Student: The target is the bacterial phosphocarrier protein HPr: MIEREVEIINETGLHTRPGNQFVKLAKTFPCDIIVRRGETEFSAKSLLKLMKVGVSKGDHITIVCDGEKENEAIDALSNFLANLTE

The starting design is an antibody Fv: VH: QVQLVQSGAEVKKPGASVKVSCKASGYTFLWYFMHWVRQAPGQGLEWMGYIFPKIEVTKYAQNFQDRVTMTRDTSISTAYMELSRLRSDDTAVYYCARHALYKRSGGLDYWGQGTTVTVSS VL: DIVMSQSPSSLSASVGDRVTITCKSSQSLLYSSRGKNMLAWYQQKPGKSPKLLIYWASNRASGVPDRFSGSGSGTDFTLTISSLQPEDFATYYCQQGLGPITFGQGTKLEIK

Here is the predicted structure of the unmutated complex.
Amino acid sequence: MIEREVEIINETGLHTRPGNQFVKLAKTFPCDIIVRRGETEFSAKSLLKLMKVGVSKGDHITIVCDGEKENEAIDALSNFLANLTE
Amino acid sequence: QVQLVQSGAEVKKPGASVKVSCKASGYTFLWYFMHWVRQAPGQGLEWMGYIFPKIEVTKYAQNFQDRVTMTRDTSISTAYMELSRLRSDDTAVYYCARHALYKRSGGLDYWGQGTTVTVSS
Amino acid sequence: DIVMSQSPSSLSASVGDRVTITCKSSQSLLYSSRGKNMLAWYQQKPGKSPKLLIYWASNRASGVPDRFSGSGSGTDFTLTISSLQPEDFATYYCQQGLGPITFGQGTKLEIK
Repeated sequence: MIEREVEIINETGLHTRPGNQFVKLAKTFPCDIIVRRGETEFSAKSLLKLMKVGVSKGDHITIVCDGEKENEAIDALSNFLANLTE
Repeated sequence: QVQLVQSGAEVKKPGASVKVSCKASGYTFLWYFMHWVRQAPGQGLEWMGYIFPKIEVTKYAQNFQDRVTMTRDTSISTAYMELSRLRSDDTAVYYCARHALYKRSGGLDYWGQGTTVTVSS
Repeated sequence: DIVMSQSPSSLSASVGDRVTITCKSSQSLLYSSRGKNMLAWYQQKPGKSPKLLIYWASNRASGVPDRFSGSGSGTDFTLTISSLQPEDFATYYCQQGLGPITFGQGTKLEIK
């Protein structure tokens, strides 16, 4: 299990297309992937839960990857979020 | 030992298309945004767009939106930029550039050597 | 798009001089509760690719000499070279990374 904190810097956060793209990327990995924001946790592979929580610009989230290819998953997801401009 | 090696110089006529390649080595190609930036002779740097190779997510600068296509071939760690309906003011050096690692994000840390594209009648 | 304006457009200086180049953005680049500005500086020599010098307005990239420093916040940023060396004569660009990337028009630093 590995985890990493990321600040959401893009204008739309994970509300729209960036949210769909984040979930699409998460689904390419076989490990469990959890997003934590404060006391709230949800699967990074669930678009419905991501949209209900509403991750916005300025939020600090923790990505938790556990299982096969967890190191690859956390690097890919954190690089995607850190450098997205939409 | 990160390297970005671009395809060779091209001479094109107005109305043609050009496809520039950028082969990556020394890092995991799939997980970093790859940007394309051009520089006309004697001019500054102009951002054209990016691709995220793992899932082929693209964003293009507005003034290129209808003429540029960015793709990749993951089996050979290569990104491509194709610019169509070329005009003389598309004459420039075209660069690929990698976005920096997480935690040090905020810049383009490795650049290809550039590909000169000349558009002339 | 966020417009980046550099000043001056060109500058002549001698080896050993202290040089200051400014960059102004059309909107604030301060974007993190930790006070991070999404601004980078690049050096480009004739016929060569740009080289990253500074990220997050003030952090030196790996291998960059400590005579290069970045400062500023919000909309106003400065690149300082504390004692010019012969290899520092180049064109310098600022770049914002908050939105779709845009660059300043460049500052050409020439030998006096």

How does it sit?

Tutor: Every structure and binding outcome here is computed, and none is measured. HC and LC mark the binder's heavy and light chains, and numbering runs sequentially along each chain.

HC Trp31, Phe33 and Phe52 lie against HPr's helices, around target Leu25, Ala76 and Phe80. HC Tyr102 reaches between a helix and a strand, while HC Tyr50 hydrogen-bonds to target Thr85. The first LC loop meets target Glu5, Glu7 and Ile9. Each round is compared with the reference, the best design so far.

Student: What does HC Y102Q do?

Tutor: HC Tyr102 rests against target Arg4, Val6, Ser78, Asn79 and Ala82, with hydrogen bonds to Asn79 and the Glu5 backbone. The swap comes out far behind in the prediction. No reliable pose emerges, and glutamine probably cannot cover the surface that the ring spans.

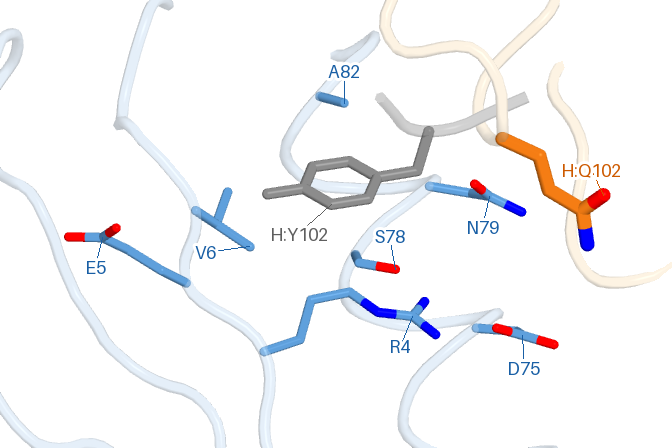
HC Y102Q is overlaid on the reference pose near target Arg4, Val6 and Ser78, with the old side chain gray, the new one orange and target residues blue. The close-ups each come from a single predicted structure, whose polar contacts are dashed; the text goes by what most predictions agree on, which may be fewer bonds.

Student: And HC Y32Q/F52W?

Tutor: HC Tyr32 grazes target Asn79, and HC Phe52 sits on target Leu25 and Phe80. The pair is predicted to be strongly deleterious, leaving the placement uncertain. Tryptophan may be too bulky for that patch, but neither swap is isolated.

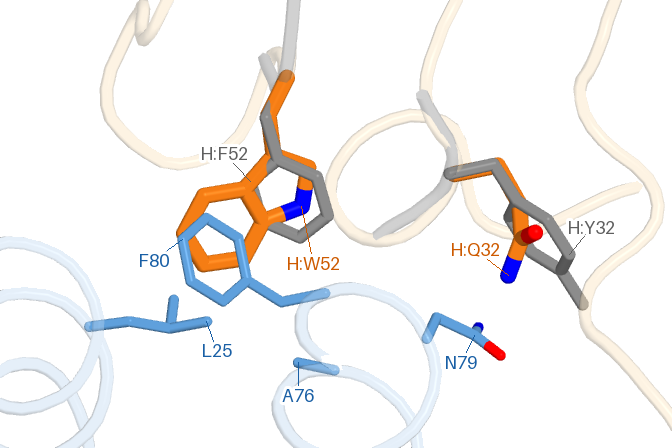
HC Y32Q/F52W is overlaid on the reference pose by target Leu25, Asn79 and Phe80.

Student: What about HC W31Y/S105Q?

Tutor: HC Trp31 covers target Glu72, Asp75 and Ala76, while HC Ser105 only skims Ala82 and Asn83. The modelled interaction gets stronger, and this becomes the reference. HC Tyr31 trades target Asp75 for Phe29 and keeps its backbone bond to Asn79. HC Gln105 lies against target Ala82 and hydrogen-bonds to its backbone. Either the aromatic contact or the longer polar reach could be responsible.

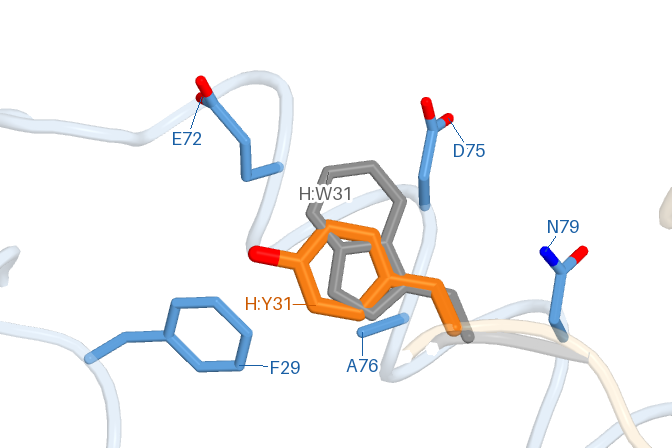
HC W31Y is shown with target Phe29, Glu72 and Ala76.

Student: How does HC F33Q fare?

Tutor: HC Phe33 contacts target Phe80, Asn83 and Leu84. Replacing it is computed to be unfavorable. Glutamine bonds to the Asn83 backbone but leaves both hydrophobic neighbors, and HC Tyr50 loses some contact with target Thr85. A hydrogen bond apparently cannot repay the lost nonpolar packing.

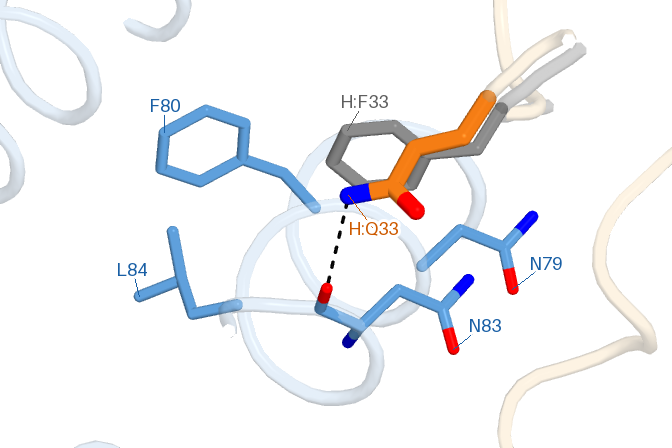
HC F33Q appears beside target Phe80, Asn83 and Leu84.

Student: What happens with LC Y31R?

Tutor: In this reference, LC Tyr31 leans on target Ile9 and bonds to the Glu7 backbone. The swap is predicted to be neutral, so the reference stays. Arginine still reaches Ile9, suggesting that neither the ring nor that bond is essential.

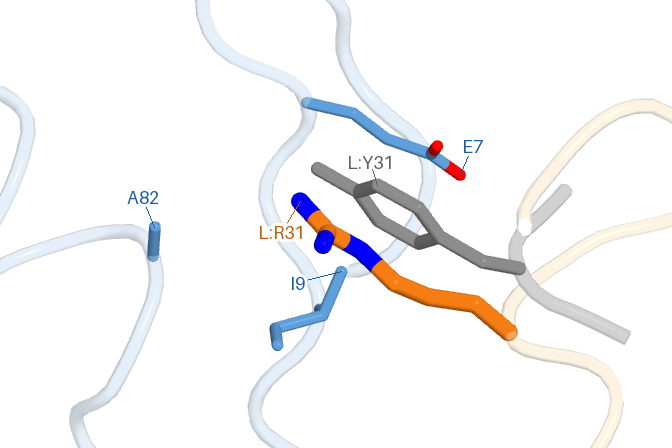
LC Y31R is shown with target Glu7 and Ile9.

Student: And HC Y31R/F52G?

Tutor: HC Tyr31 meets target Phe29, Glu72 and Ala76, and HC Phe52 covers Leu25 and Phe80. The modelled interaction gets much weaker, with no dependable pose. Losing both rings plausibly strips away much of the packing against the helices.

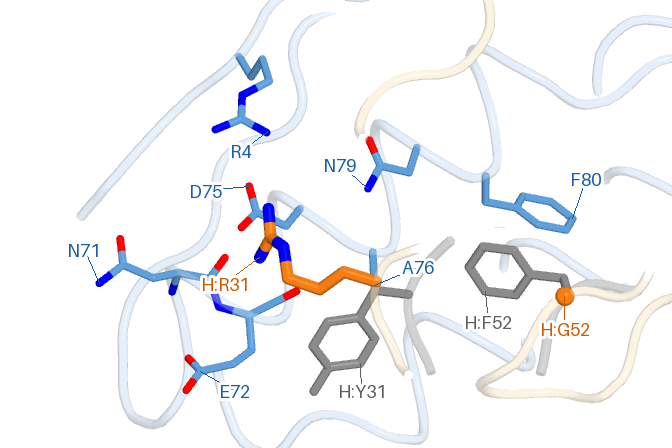
HC Y31R/F52G is overlaid on the reference pose near target Glu72, Ala76 and Phe80.

Student: What about HC Y31D/Y102N?

Tutor: HC Tyr31 lies by target Phe29 and Glu72, and HC Tyr102 by Arg4, Val6 and Ser78. This variant falls far behind in the prediction and cannot be placed reliably. Two rings are gone, and aspartate may also be repelled by Glu72.

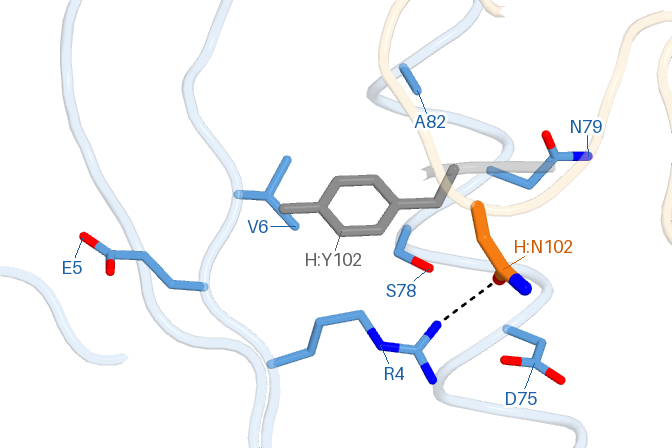
HC Y102N appears among target Arg4, Glu5, Val6 and Ser78.

Student: What does HC Y31R do alone?

Tutor: It replaces the ring resting on target Phe29, Glu72 and Ala76, and is computed to be highly unfavorable. No convincing complex forms. Although Glu72 offers an opposite charge, the site seems to prefer an aromatic face, which tyrosine and tryptophan both supply.

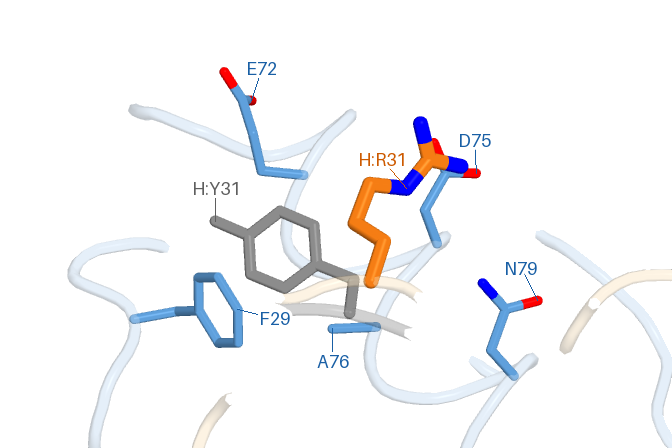
HC Y31R is overlaid on the reference pose by target Phe29, Glu72 and Asp75.

Student: And HC Y31R/L101I?

Tutor: HC Tyr31 has those same partners, while HC Leu101 brushes target Asn79. The combination is predicted to be strongly deleterious, with its pose unresolved. Arginine alone has that effect, so isoleucine evidently offers no rescue.

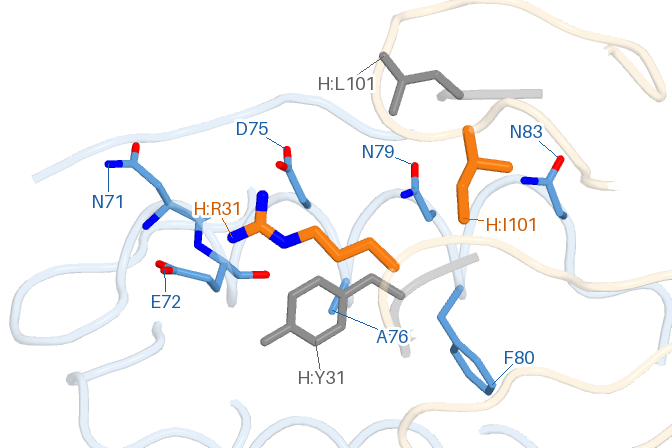
HC Y31R/L101I is overlaid on the reference pose near target Glu72, Ala76 and Asn79.

Student: How about HC F52V/LC R34I?

Tutor: HC Phe52 presses on target Leu25 and Phe80, and LC Arg34 forms a salt bridge with target Glu5. The modelled interaction becomes far weaker, and no trustworthy pose remains. Valine may be too short, and isoleucine cannot pair charges, but their shares are unknown.

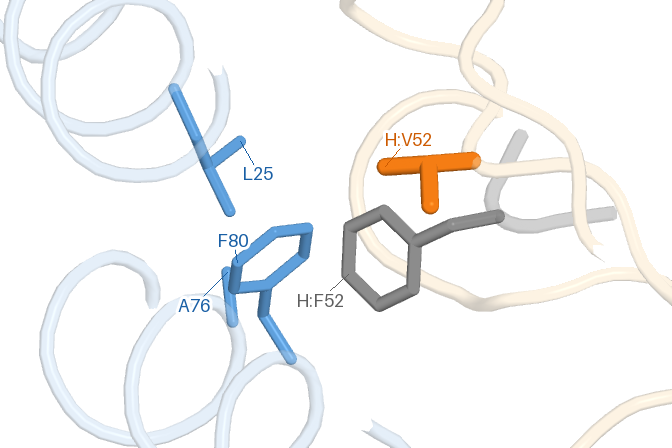
HC F52V is shown with target Leu25, Ala76 and Phe80.

Student: What does HC H99S do?

Tutor: HC His99 touches and hydrogen-bonds to target Asn83. Serine comes out ahead in the prediction and joins the reference. It keeps the contact but loses the bond, so the contacts do not explain the gain. Perhaps a smaller residue eases crowding.

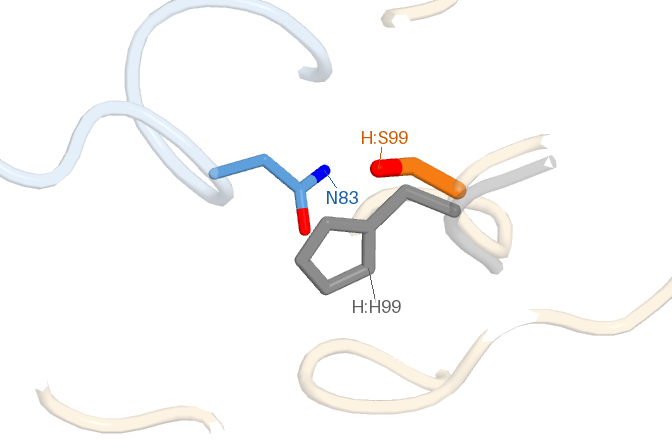
HC H99S appears beside target Asn83.

Student: And HC F52H/LC Y31K?

Tutor: HC Phe52 covers target Leu25 and Phe80, while LC Tyr31 touches Ile9. The pair is computed to be very unfavorable, with no settled placement. Since LC position 31 tolerates arginine, suspicion falls on the polar histidine facing a hydrophobic patch, though it is not tested alone.

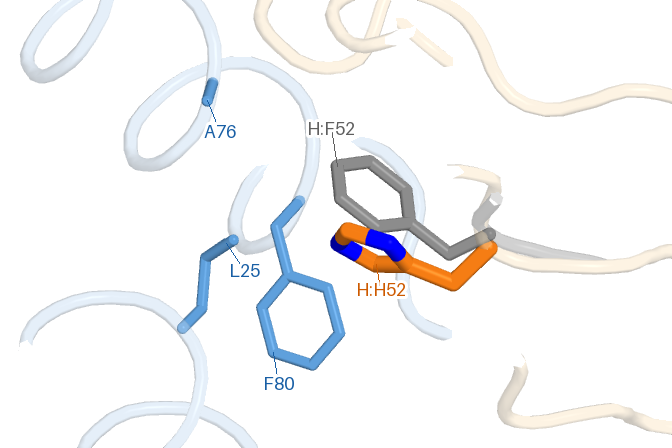
HC F52H is overlaid on the reference pose by target Leu25, Ala76 and Phe80.

Student: What about HC L101G/LC Y31M?

Tutor: HC Leu101 hardly reaches target Asn79, and LC Tyr31 rests on Ile9. The modelled interaction gets much stronger, and both swaps carry forward. LC Met31 lies against target Glu7 and Ile9, while HC Gly101 makes only glancing contacts.

Nearby, HC Tyr32 settles onto target Asn79, HC Ser99 bonds to Asn83, and HC Tyr102 trades a bond to Arg4 for one to the Glu5 backbone. Glycine may let the loop seat better, and flexible methionine may suit the strand, but the credit cannot be divided.

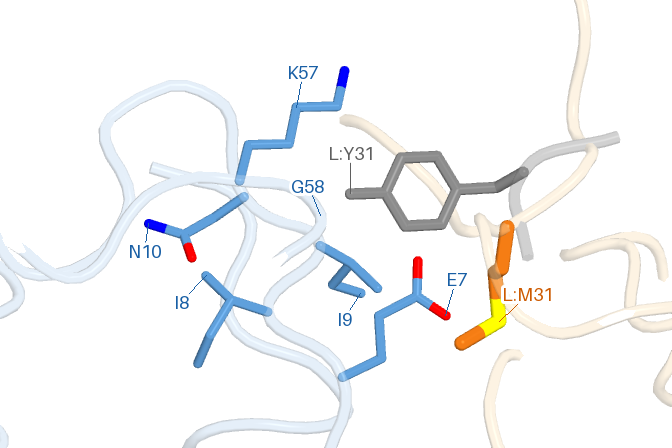
LC Y31M is shown with target Glu7, Ile9 and Gly58.

Student: How does HC Y32R/G106D fare?

Tutor: HC Tyr32 now contacts target Asn79, and HC Gly106 sits at the edge of Asn83. The variant lands far behind in the prediction, without a credible pose. Either new charge might be hard to accommodate, or the loop may need glycine's flexibility.

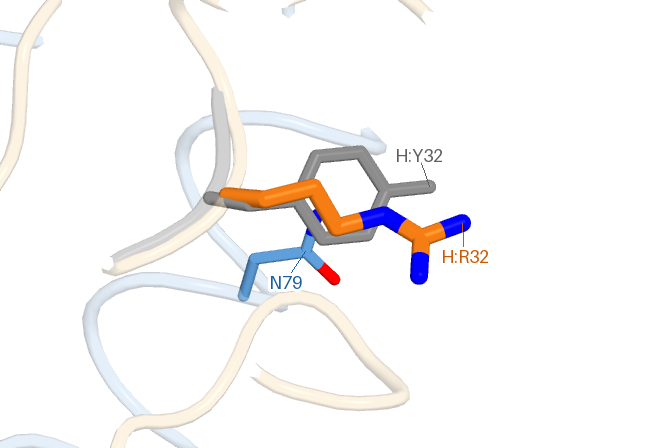
HC Y32R is overlaid on the reference pose beside target Asn79.

Student: And LC S32K/G99R?

Tutor: LC Ser32 hydrogen-bonds to target Glu7 and the Gly58 backbone, while LC Gly99 grazes Thr85. The prediction is essentially unchanged, and the reference stands. Lysine keeps only the backbone bond to Glu7. Arginine forms a salt bridge with target Glu11 but approaches the positive Lys57, so gains and losses may cancel.

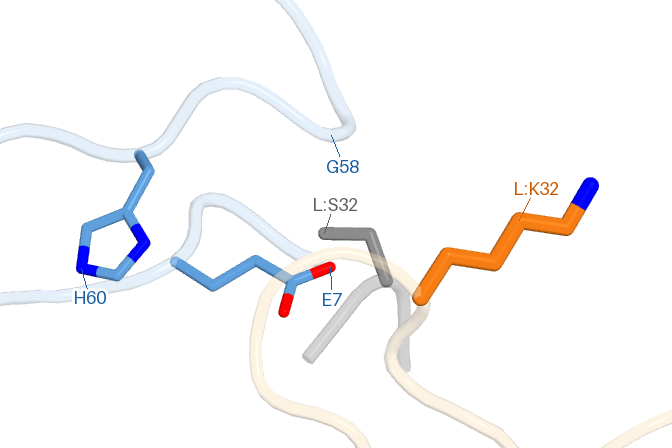
LC S32K appears with target Glu7, Gly58 and His60.

Student: What about HC F33L/LC S32L?

Tutor: HC Phe33 spans target Phe80, Asn83 and Leu84, and LC Ser32 bonds to Glu7 and Gly58. Together the swaps are predicted to be strongly deleterious. HC Leu33 retains only Asn83, LC Leu32 scarcely meets Glu7, and HC Tyr50 loses its bond to the target Thr85 backbone. Lost packing and lost hydrogen bonds may both contribute.

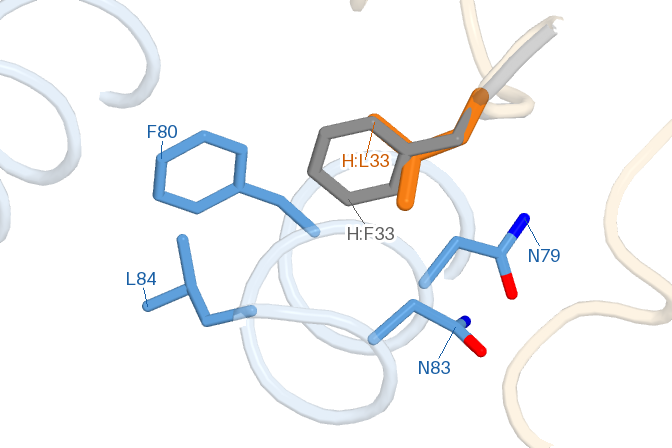
HC F33L is shown with target Phe80, Asn83 and Leu84.

Student: What happens with HC S99T/Y102S?

Tutor: HC Ser99 bonds to target Asn83, while HC Tyr102 covers Arg4, Val6, Ser78 and Ala82 and bonds to the Glu5 backbone. The modelled interaction gets weaker. HC Thr99 touches Asn83 without the bond. HC Ser102 bonds to target Ser78 and Asn79 but no longer reaches the strand, a likely cost, though threonine may add to it.

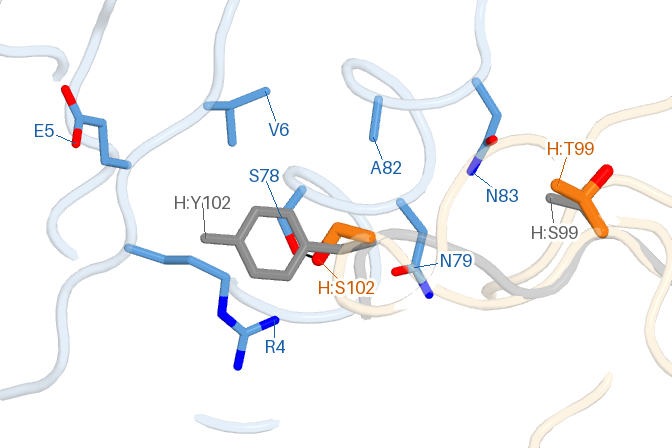
HC S99T/Y102S appears with target Arg4, Ser78, Asn79 and Asn83.

Student: And HC Q105V?

Tutor: HC Gln105 lies against target Ala82 and bonds to its backbone. Valine is computed to be unfavorable. It keeps the packing but cannot make that bond, and HC Ser99 loses its bond to target Asn83. The glutamine amide probably helps hold the loop in place.

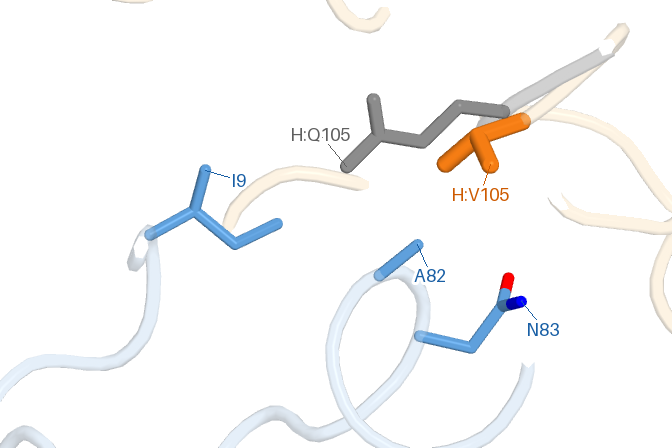
HC Q105V is shown with target Ala82 and Asn83.

Student: Which design ranks highest overall?

Tutor: The one carrying HC W31Y/H99S/L101G/S105Q and LC Y31M, which comes out far ahead of the start in the prediction, with a confidently modelled interface.

Its sequence is: VH: QVQLVQSGAEVKKPGASVKVSCKASGYTFLYYFMHWVRQAPGQGLEWMGYIFPKIEVTKYAQNFQDRVTMTRDTSISTAYMELSRLRSDDTAVYYCARSAGYKRQGGLDYWGQGTTVTVSS VL: DIVMSQSPSSLSASVGDRVTITCKSSQSLLMSSRGKNMLAWYQQKPGKSPKLLIYWASNRASGVPDRFSGSGSGTDFTLTISSLQPEDFATYYCQQGLGPITFGQGTKLEIK

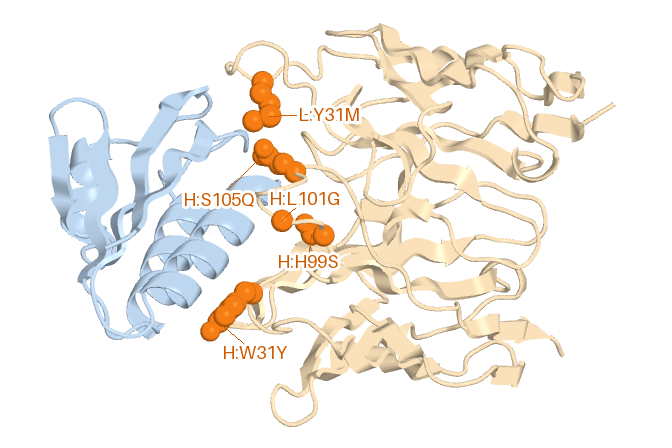
The whole complex shows the target in pale blue and the binder in pale orange, with side chains that differ from the start as orange spheres.

Student: So what does this target want from a binder?

Tutor: The predictions favor aromatic side chains at the core of the interface: HC Tyr31 against target Phe29 and Ala76, HC Phe33 against Phe80 and Leu84, and HC Tyr102 bridging helix and strand. Phenylalanine also seems preferred at HC position 52, over target Leu25 and Phe80, though that evidence comes only from paired swaps.

Around target Asn79, Ala82 and Asn83, they favor a small serine at HC 99, a hydrogen-bonding glutamine at HC 105, and glycine at HC 101 in combination with LC Met31 on target Ile9. The LC edge appears more tolerant, accepting some positive residues without a predicted gain.

The main thing to avoid is trading those HC rings for smaller, polar or charged side chains, even where a new hydrogen bond or salt bridge looks within reach.